Client: The target is Gar1, an H/ACA RNA-protein complex protein from a Candidatus Bathyarchaeota archaeon: MLRRLGRALHISRNRRLILRIDPDSEAPMLGETVFDSNLNPVGVVEDIFGPVVSPYAAIRARAGDASASIGKPLYAMRGTGKSI

The starting design is a 93-residue minibinder: MKFYDKEYNKEYEIEDGVVYEEKDDEILGLFYVFSKDLKESSDIALFYNKKTGEFYFRPIGGKKLEVLESKEFKKKVKKAAKKLIKKYEEENK

Predicted starting complex, target first:
Amino acid sequence: MLRRLGRALHISRNRRLILRIDPDSEAPMLGETVFDSNLNPVGVVEDIFGPVVSPYAAIRARAGDASASIGKPLYAMRGTGKSI
Amino acid sequence: MKFYDKEYNKEYEIEDGVVYEEKDDEILGLFYVFSKDLKESSDIALFYNKKTGEFYFRPIGGKKLEVLESKEFKKKVKKAAKKLIKKYEEENK
């Protein structure tokens, strides 16, 4: 089960993927794993910065081609259970 | 651009920045700062408010470079940011 965080905008020289959190979405926690639409992990949240509403997240990308995520939505996992 | 920071007695390099988003009244950019001698680097987020003309810089992640606290460095980054914003606005209508 996925929840949409927002859209990936850019990848930095230190391979941090910059994501804008949608205004109606809850920002992820530091250390949380971020996924693409196919449930493939893209990386982990390293930093949250910018406005209080609709902030930016810096994702420490996994090895591989994180640039493929630019322009695409990214997701957080709500977990496999629904009891939360 | 290269510069020698006299406050921290180190040579640093600021790569040309990029603008990666413009939304509402803000322009968002990114700079890369590194030192080959210390093998240290930092990504620096730039926020520019079009209404106020103010710049805000925030290092991304947890790694700290001593130079990020330098007044001379902050002036260099601000100067680089002004050039980037001017170029961006002249090229994007």

Where do they meet?

Consultant: Mainly along the binder's strands. The site includes target strand residues L9, H10, S12, I18, R20, D47, F49 and Y56, with R13, N14 and G50 in loops. Every structure and outcome here is a computed estimate that only experiments could confirm.

Client: Each mutant changes the best binder so far, the parent. Binder L30 rests against target S12. How does L30->E alter recognition?

Consultant: Predicted recognition is about unchanged, so the parent stays. Glutamate keeps that contact and hydrogen-bonds to target R13's backbone, perhaps offsetting the cost of introducing a charge.

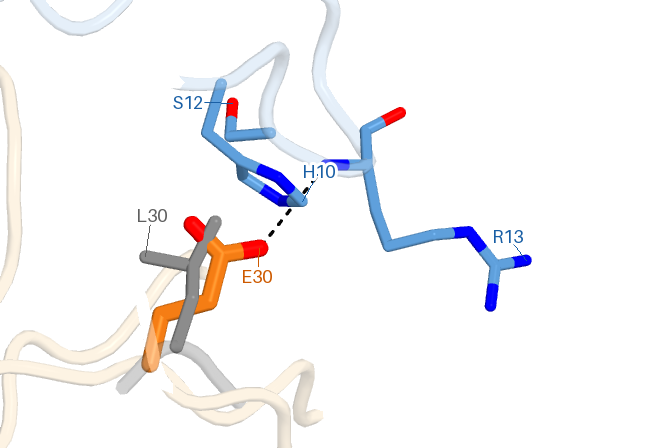
L30->E near target H10, S12 and R13, with the old side chain gray, the new one orange and target residues blue. Throughout, dashed lines are the polar contacts of just the one model drawn; the text goes by what most predictions agree on, which may be fewer bonds.

Client: Binder D43 hydrogen-bonds to target S12 and touches N14. Assume D43->Y. Is binding predicted to drop?

Consultant: Yes, sharply, and no reliable bound arrangement emerges. A bulky ring probably cannot replace a small acid against this polar stretch.

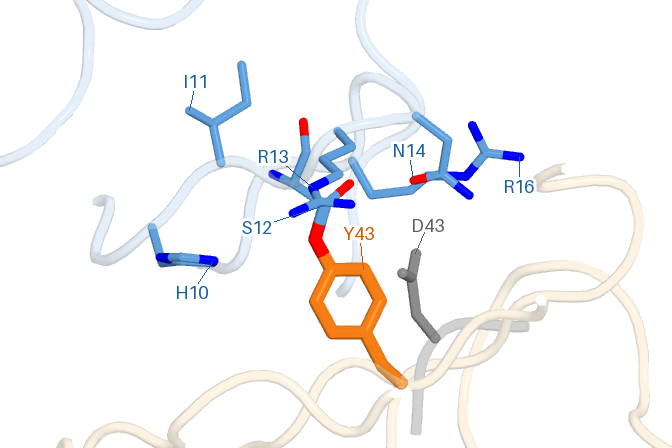
D43->Y near target H10, I11, S12, R13, N14 and R16.

Client: Binder L28 leans on target Y56. Characterise the effect of L28->Y.

Consultant: Favourable: predicted binding improves, and this becomes the parent. Tyrosine reaches target P51 as well as Y56, and its broad face plausibly suits those rings. Binder D43 also gains a hydrogen bond to target N14 and a salt bridge to R16.

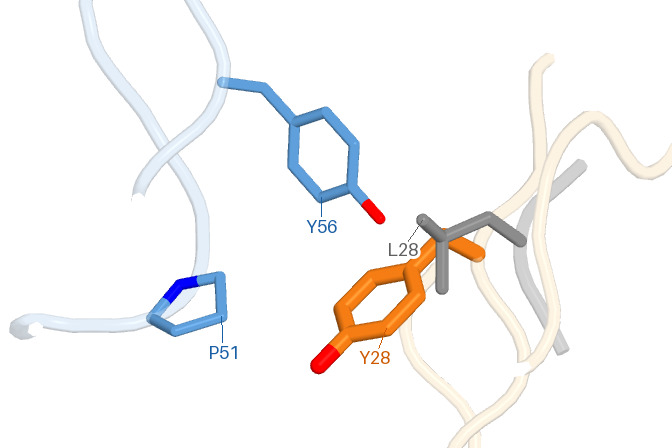
L28->Y beside target P51 and Y56.

Client: Binder Y32 lies against target R13. What does Y32->H do to recognition?

Consultant: Little, in the prediction. Histidine keeps the contact, so a smaller ring seems sufficient, though binder D43 loses its hydrogen bond to target N14.

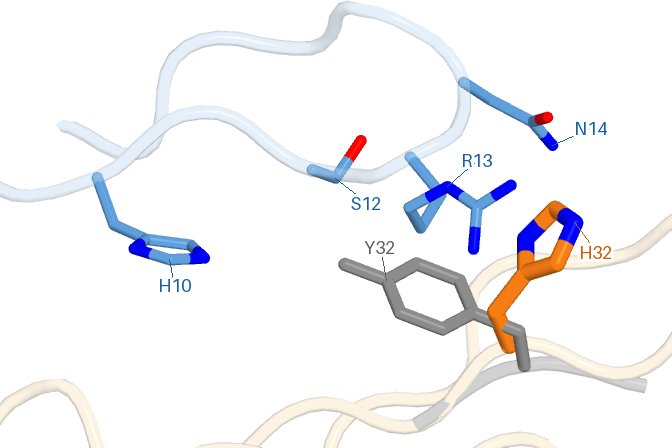
Y32->H near target H10, S12, R13 and N14.

Client: Binder Y28 covers target P51 and Y56. Would Y28->K lower predicted binding?

Consultant: Yes, greatly, leaving the binder without a dependable placement. A flexible positive side chain probably covers those rings poorly and may be repelled by nearby target R20.

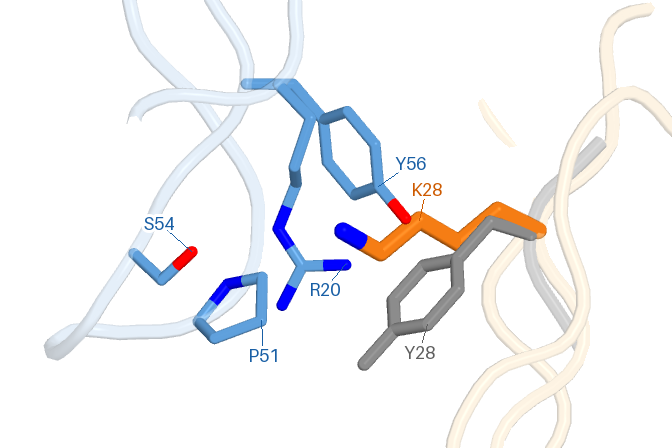
Y28->K, overlaid on the parent's pose, near target R20, P51, S54 and Y56.

Client: Binder R58 forms a salt bridge with target D47 and contacts F49. How would you characterise R58->T?

Consultant: Unfavourable: predicted binding suffers. Threonine makes no lasting contact, presumably lacking both the reach and the charge.

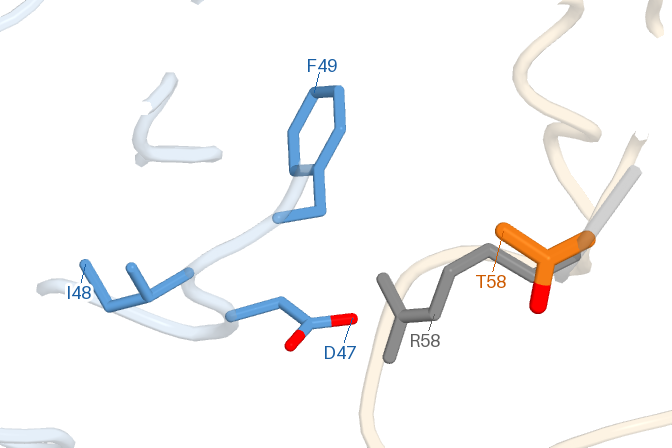
R58->T near target D47, I48 and F49.

Client: Binder F47 sits against target F49 and G50. How does F47->L affect recognition?

Consultant: It is predicted to stay much the same. Leucine loses steady contact with the target, suggesting that this ring is dispensable.

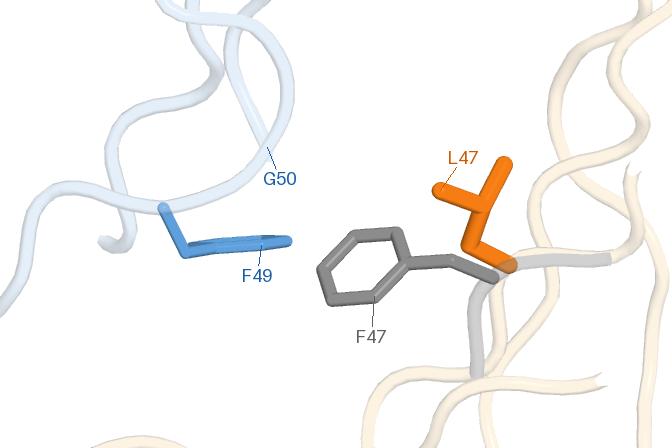
F47->L near target F49 and G50.

Client: Binder V18 touches target H10. Assume V18->I. Is binding expected to fall?

Consultant: No, it is predicted to stay level. Isoleucine makes the same contact, and its extra carbon apparently adds little.

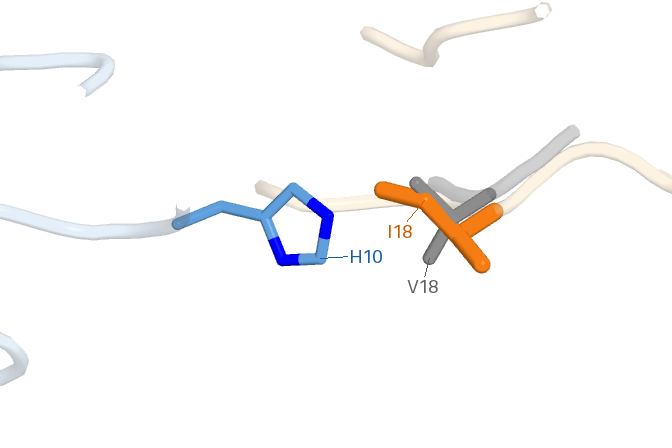
V18->I beside target H10.

Client: Back to binder F47, against target F49 and G50. Characterise F47->Y.

Consultant: Neutral: predicted binding is essentially unaltered. Tyrosine hydrogen-bonds to target G50's backbone but leaves F49. Binder Y20 gains contacts while Y28 loses target Y56, so the changes may cancel.

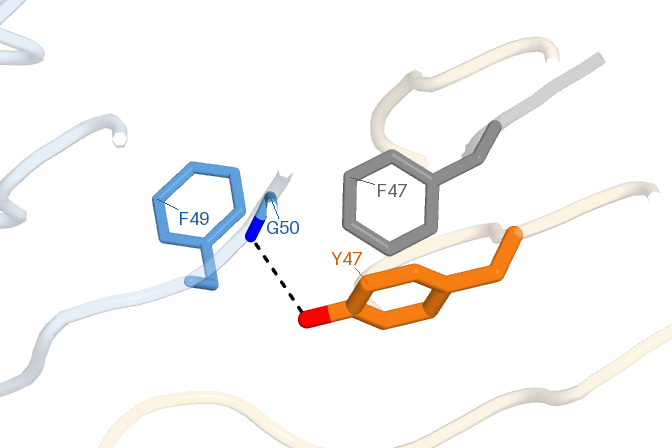
F47->Y near target F49 and G50.

Client: Binder L30 still rests on target S12. How does L30->D alter recognition?

Consultant: Hardly at all, as modelled. Aspartate only grazes target H10, S12 and I18. With glutamate also tolerated earlier, leucine seems to contribute little so far.

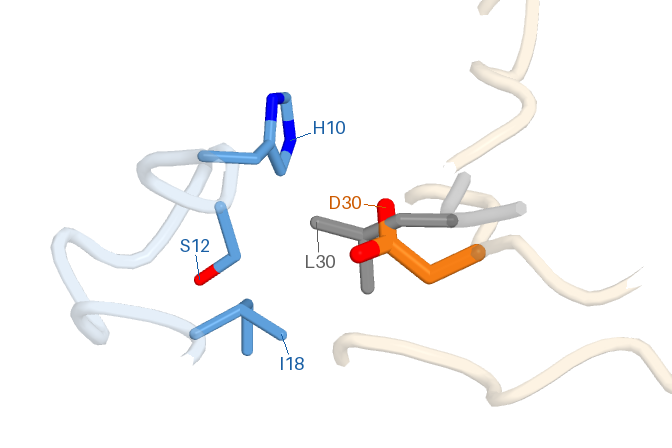
L30->D near target H10, S12 and I18.

Client: Suppose R58->G replaces the binder arginine that meets target D47 and F49. Is binding predicted to drop?

Consultant: Yes. Glycine holds neither partner, which likely explains the loss, and it may also loosen the strand.

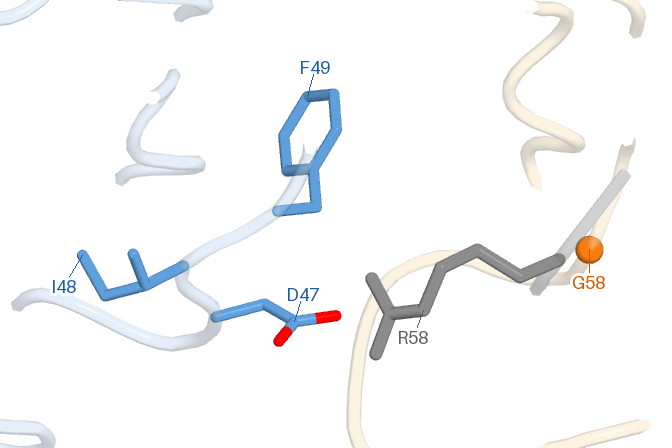
R58->G near target D47, I48 and F49.

Client: Binder E21 pairs with target R20, hydrogen-bonds to Y56 and touches L9. What is the effect of E21->M?

Consultant: Very unfavourable: predicted binding falls steeply. Methionine retains only the L9 contact. The carboxylate's salt bridge and hydrogen bond are probably what matter here.

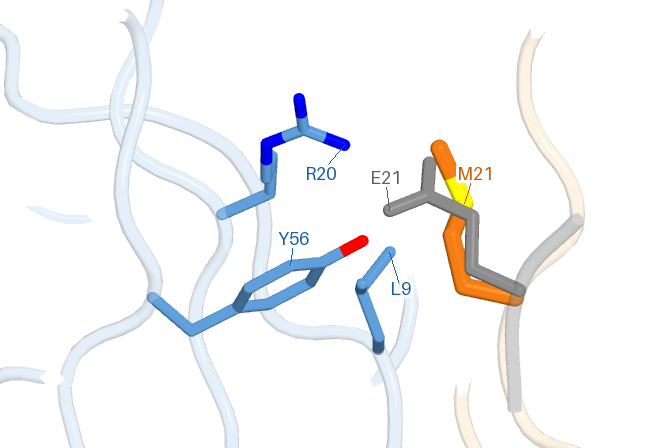
E21->M near target L9, R20 and Y56.

Client: What about R58->L, again at the binder arginine spanning target D47 and F49? How does recognition change?

Consultant: It is predicted to worsen. Leucine keeps the F49 contact, yet that is not enough. All three replacements lose the salt bridge, pointing to the charge as the likely requirement.

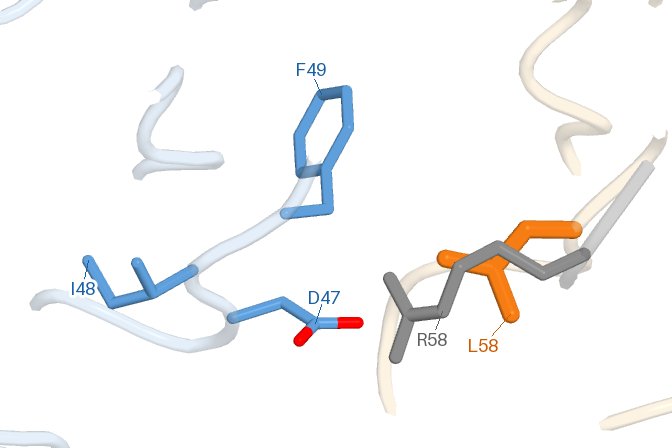
R58->L near target D47, I48 and F49.

Client: Binder Y20 contacts target H10, I18 and Y56. Assume Y20->V. Does predicted binding drop?

Consultant: No, it holds about level. Valine touches target L9 and H10, and binder L30 also reaches H10, possibly compensating for the missing ring.

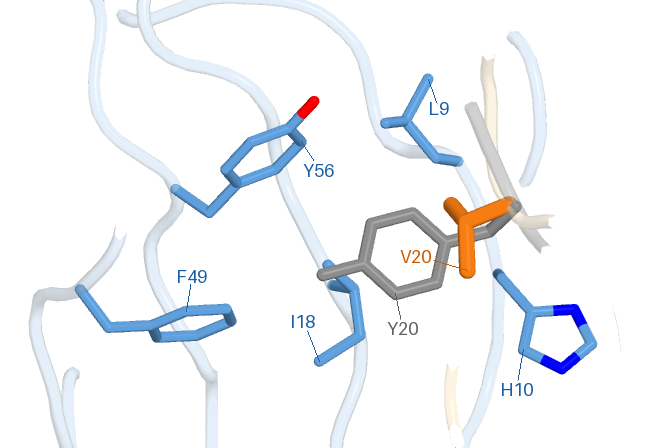
Y20->V near target L9, H10, I18, F49 and Y56.

Client: Binder A45 nestles against target F49. Characterise A45->G.

Consultant: Unfavourable: predicted binding weakens. The contact disappears, and binder F47 loses target G50. The methyl group probably fills a small space beside F49 and helps steady the strand.

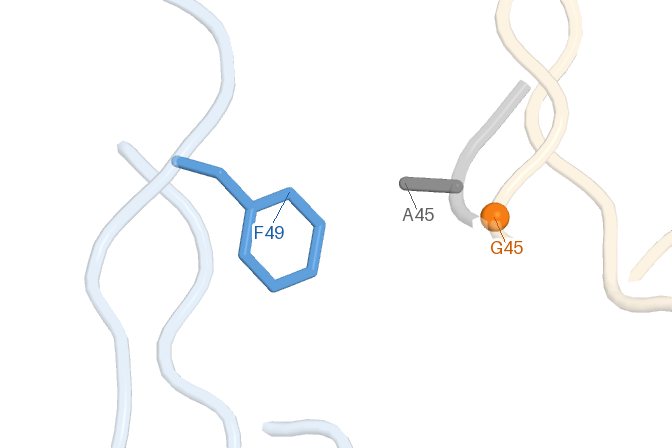
A45->G beside target F49.

Client: Binder S42 only brushes target N14. How does S42->V alter recognition?

Consultant: Predicted recognition improves, and this becomes the parent. Valine is just as peripheral, but binder S41 gains a backbone hydrogen bond to target N14, and binder L30 reaches target H10 and I18. Valine's preference for strands may help position those residues.

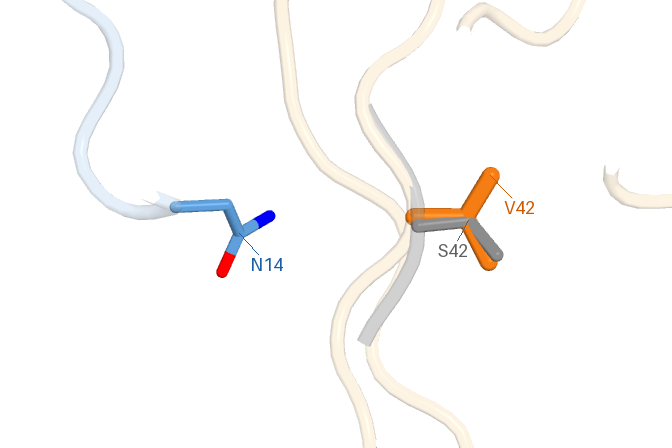
S42->V near target N14.

Client: Binder L30 now contacts target H10, S12 and I18. Assume L30->E in this parent. Is binding predicted to drop?

Consultant: Yes. Glutamate hydrogen-bonds to H10 and S12 but gives up I18. The same substitution was neutral earlier, so leucine's wider contacts probably leave more to lose now.

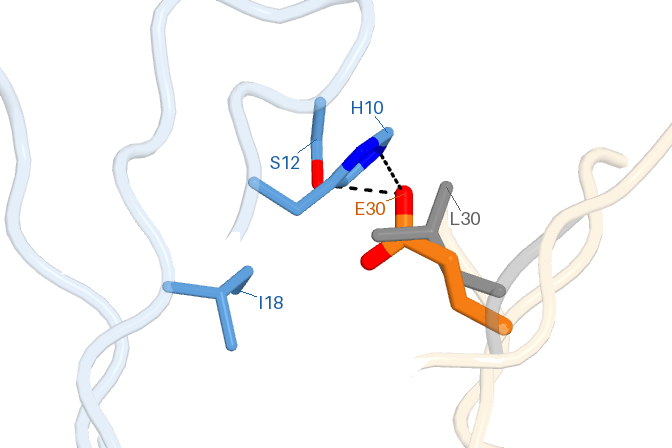
L30->E near target H10, S12 and I18.

Client: Binder V18 touches target H10. Characterise V18->K.

Consultant: Favourable: predicted binding improves, making this the parent. Lysine has no persistent target contact. Instead, binder Y28 gains target L9 and H10, including a hydrogen bond to H10, while binder Y20 leaves target I18 and Y56. The benefit may come from that rearrangement, though the contacts don't show why lysine prompts it.

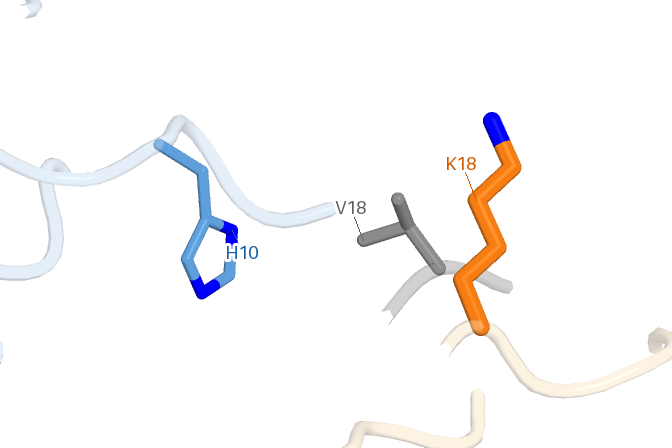
V18->K near target H10.

Client: Binder G29 makes no stable target contact. What does G29->L do to recognition?

Consultant: It is predicted to worsen greatly, so the parent stays. Leucine doesn't engage the target either, and binder E21's lost contact with target L9 hardly explains so large a drop. The binder's own fold may need glycine here.

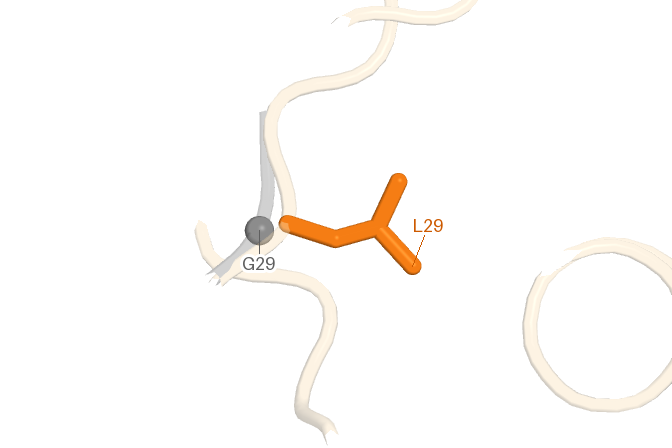
G29->L, with no target residue close enough to be drawn.

Client: Which design comes out best overall?

Consultant: The one carrying V18->K + L28->Y + S42->V, with a confidently modelled interface and far better predicted binding than the start: MKFYDKEYNKEYEIEDGKVYEEKDDEIYGLFYVFSKDLKESVDIALFYNKKTGEFYFRPIGGKKLEVLESKEFKKKVKKAAKKLIKKYEEENK

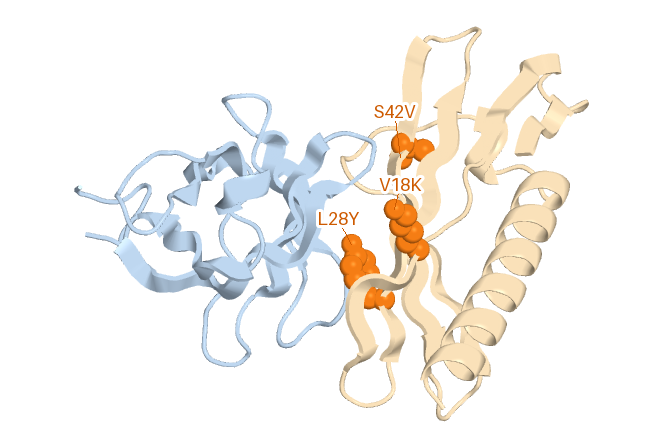
The final complex, with the target pale blue, the binder pale orange and side chains that differ from the start as orange spheres.

Client: So what does this target want from a binder?

Consultant: The predictions favour an aromatic contact supported by well-placed charges. Binder Y28 ends up against target L9, H10, I18, F49 and Y56. Around it, they favour binder E21 for target R20 and Y56, binder R58 for target D47 and F49, and the small acid D43 for target S12 and N14. Binder A45 supplies a methyl group against target F49.

Indirect positions count too: the predictions prefer lysine at binder position 18, valine at 42 and glycine at 29, with leucine over glutamate at 30 once V42 is present. Binder positions 20, 32 and 47 tolerate the replacements tried. The changes to avoid are removing the charge at 21 or 58, adding bulk at 29 or 43, and putting lysine at 28 or glycine at 45.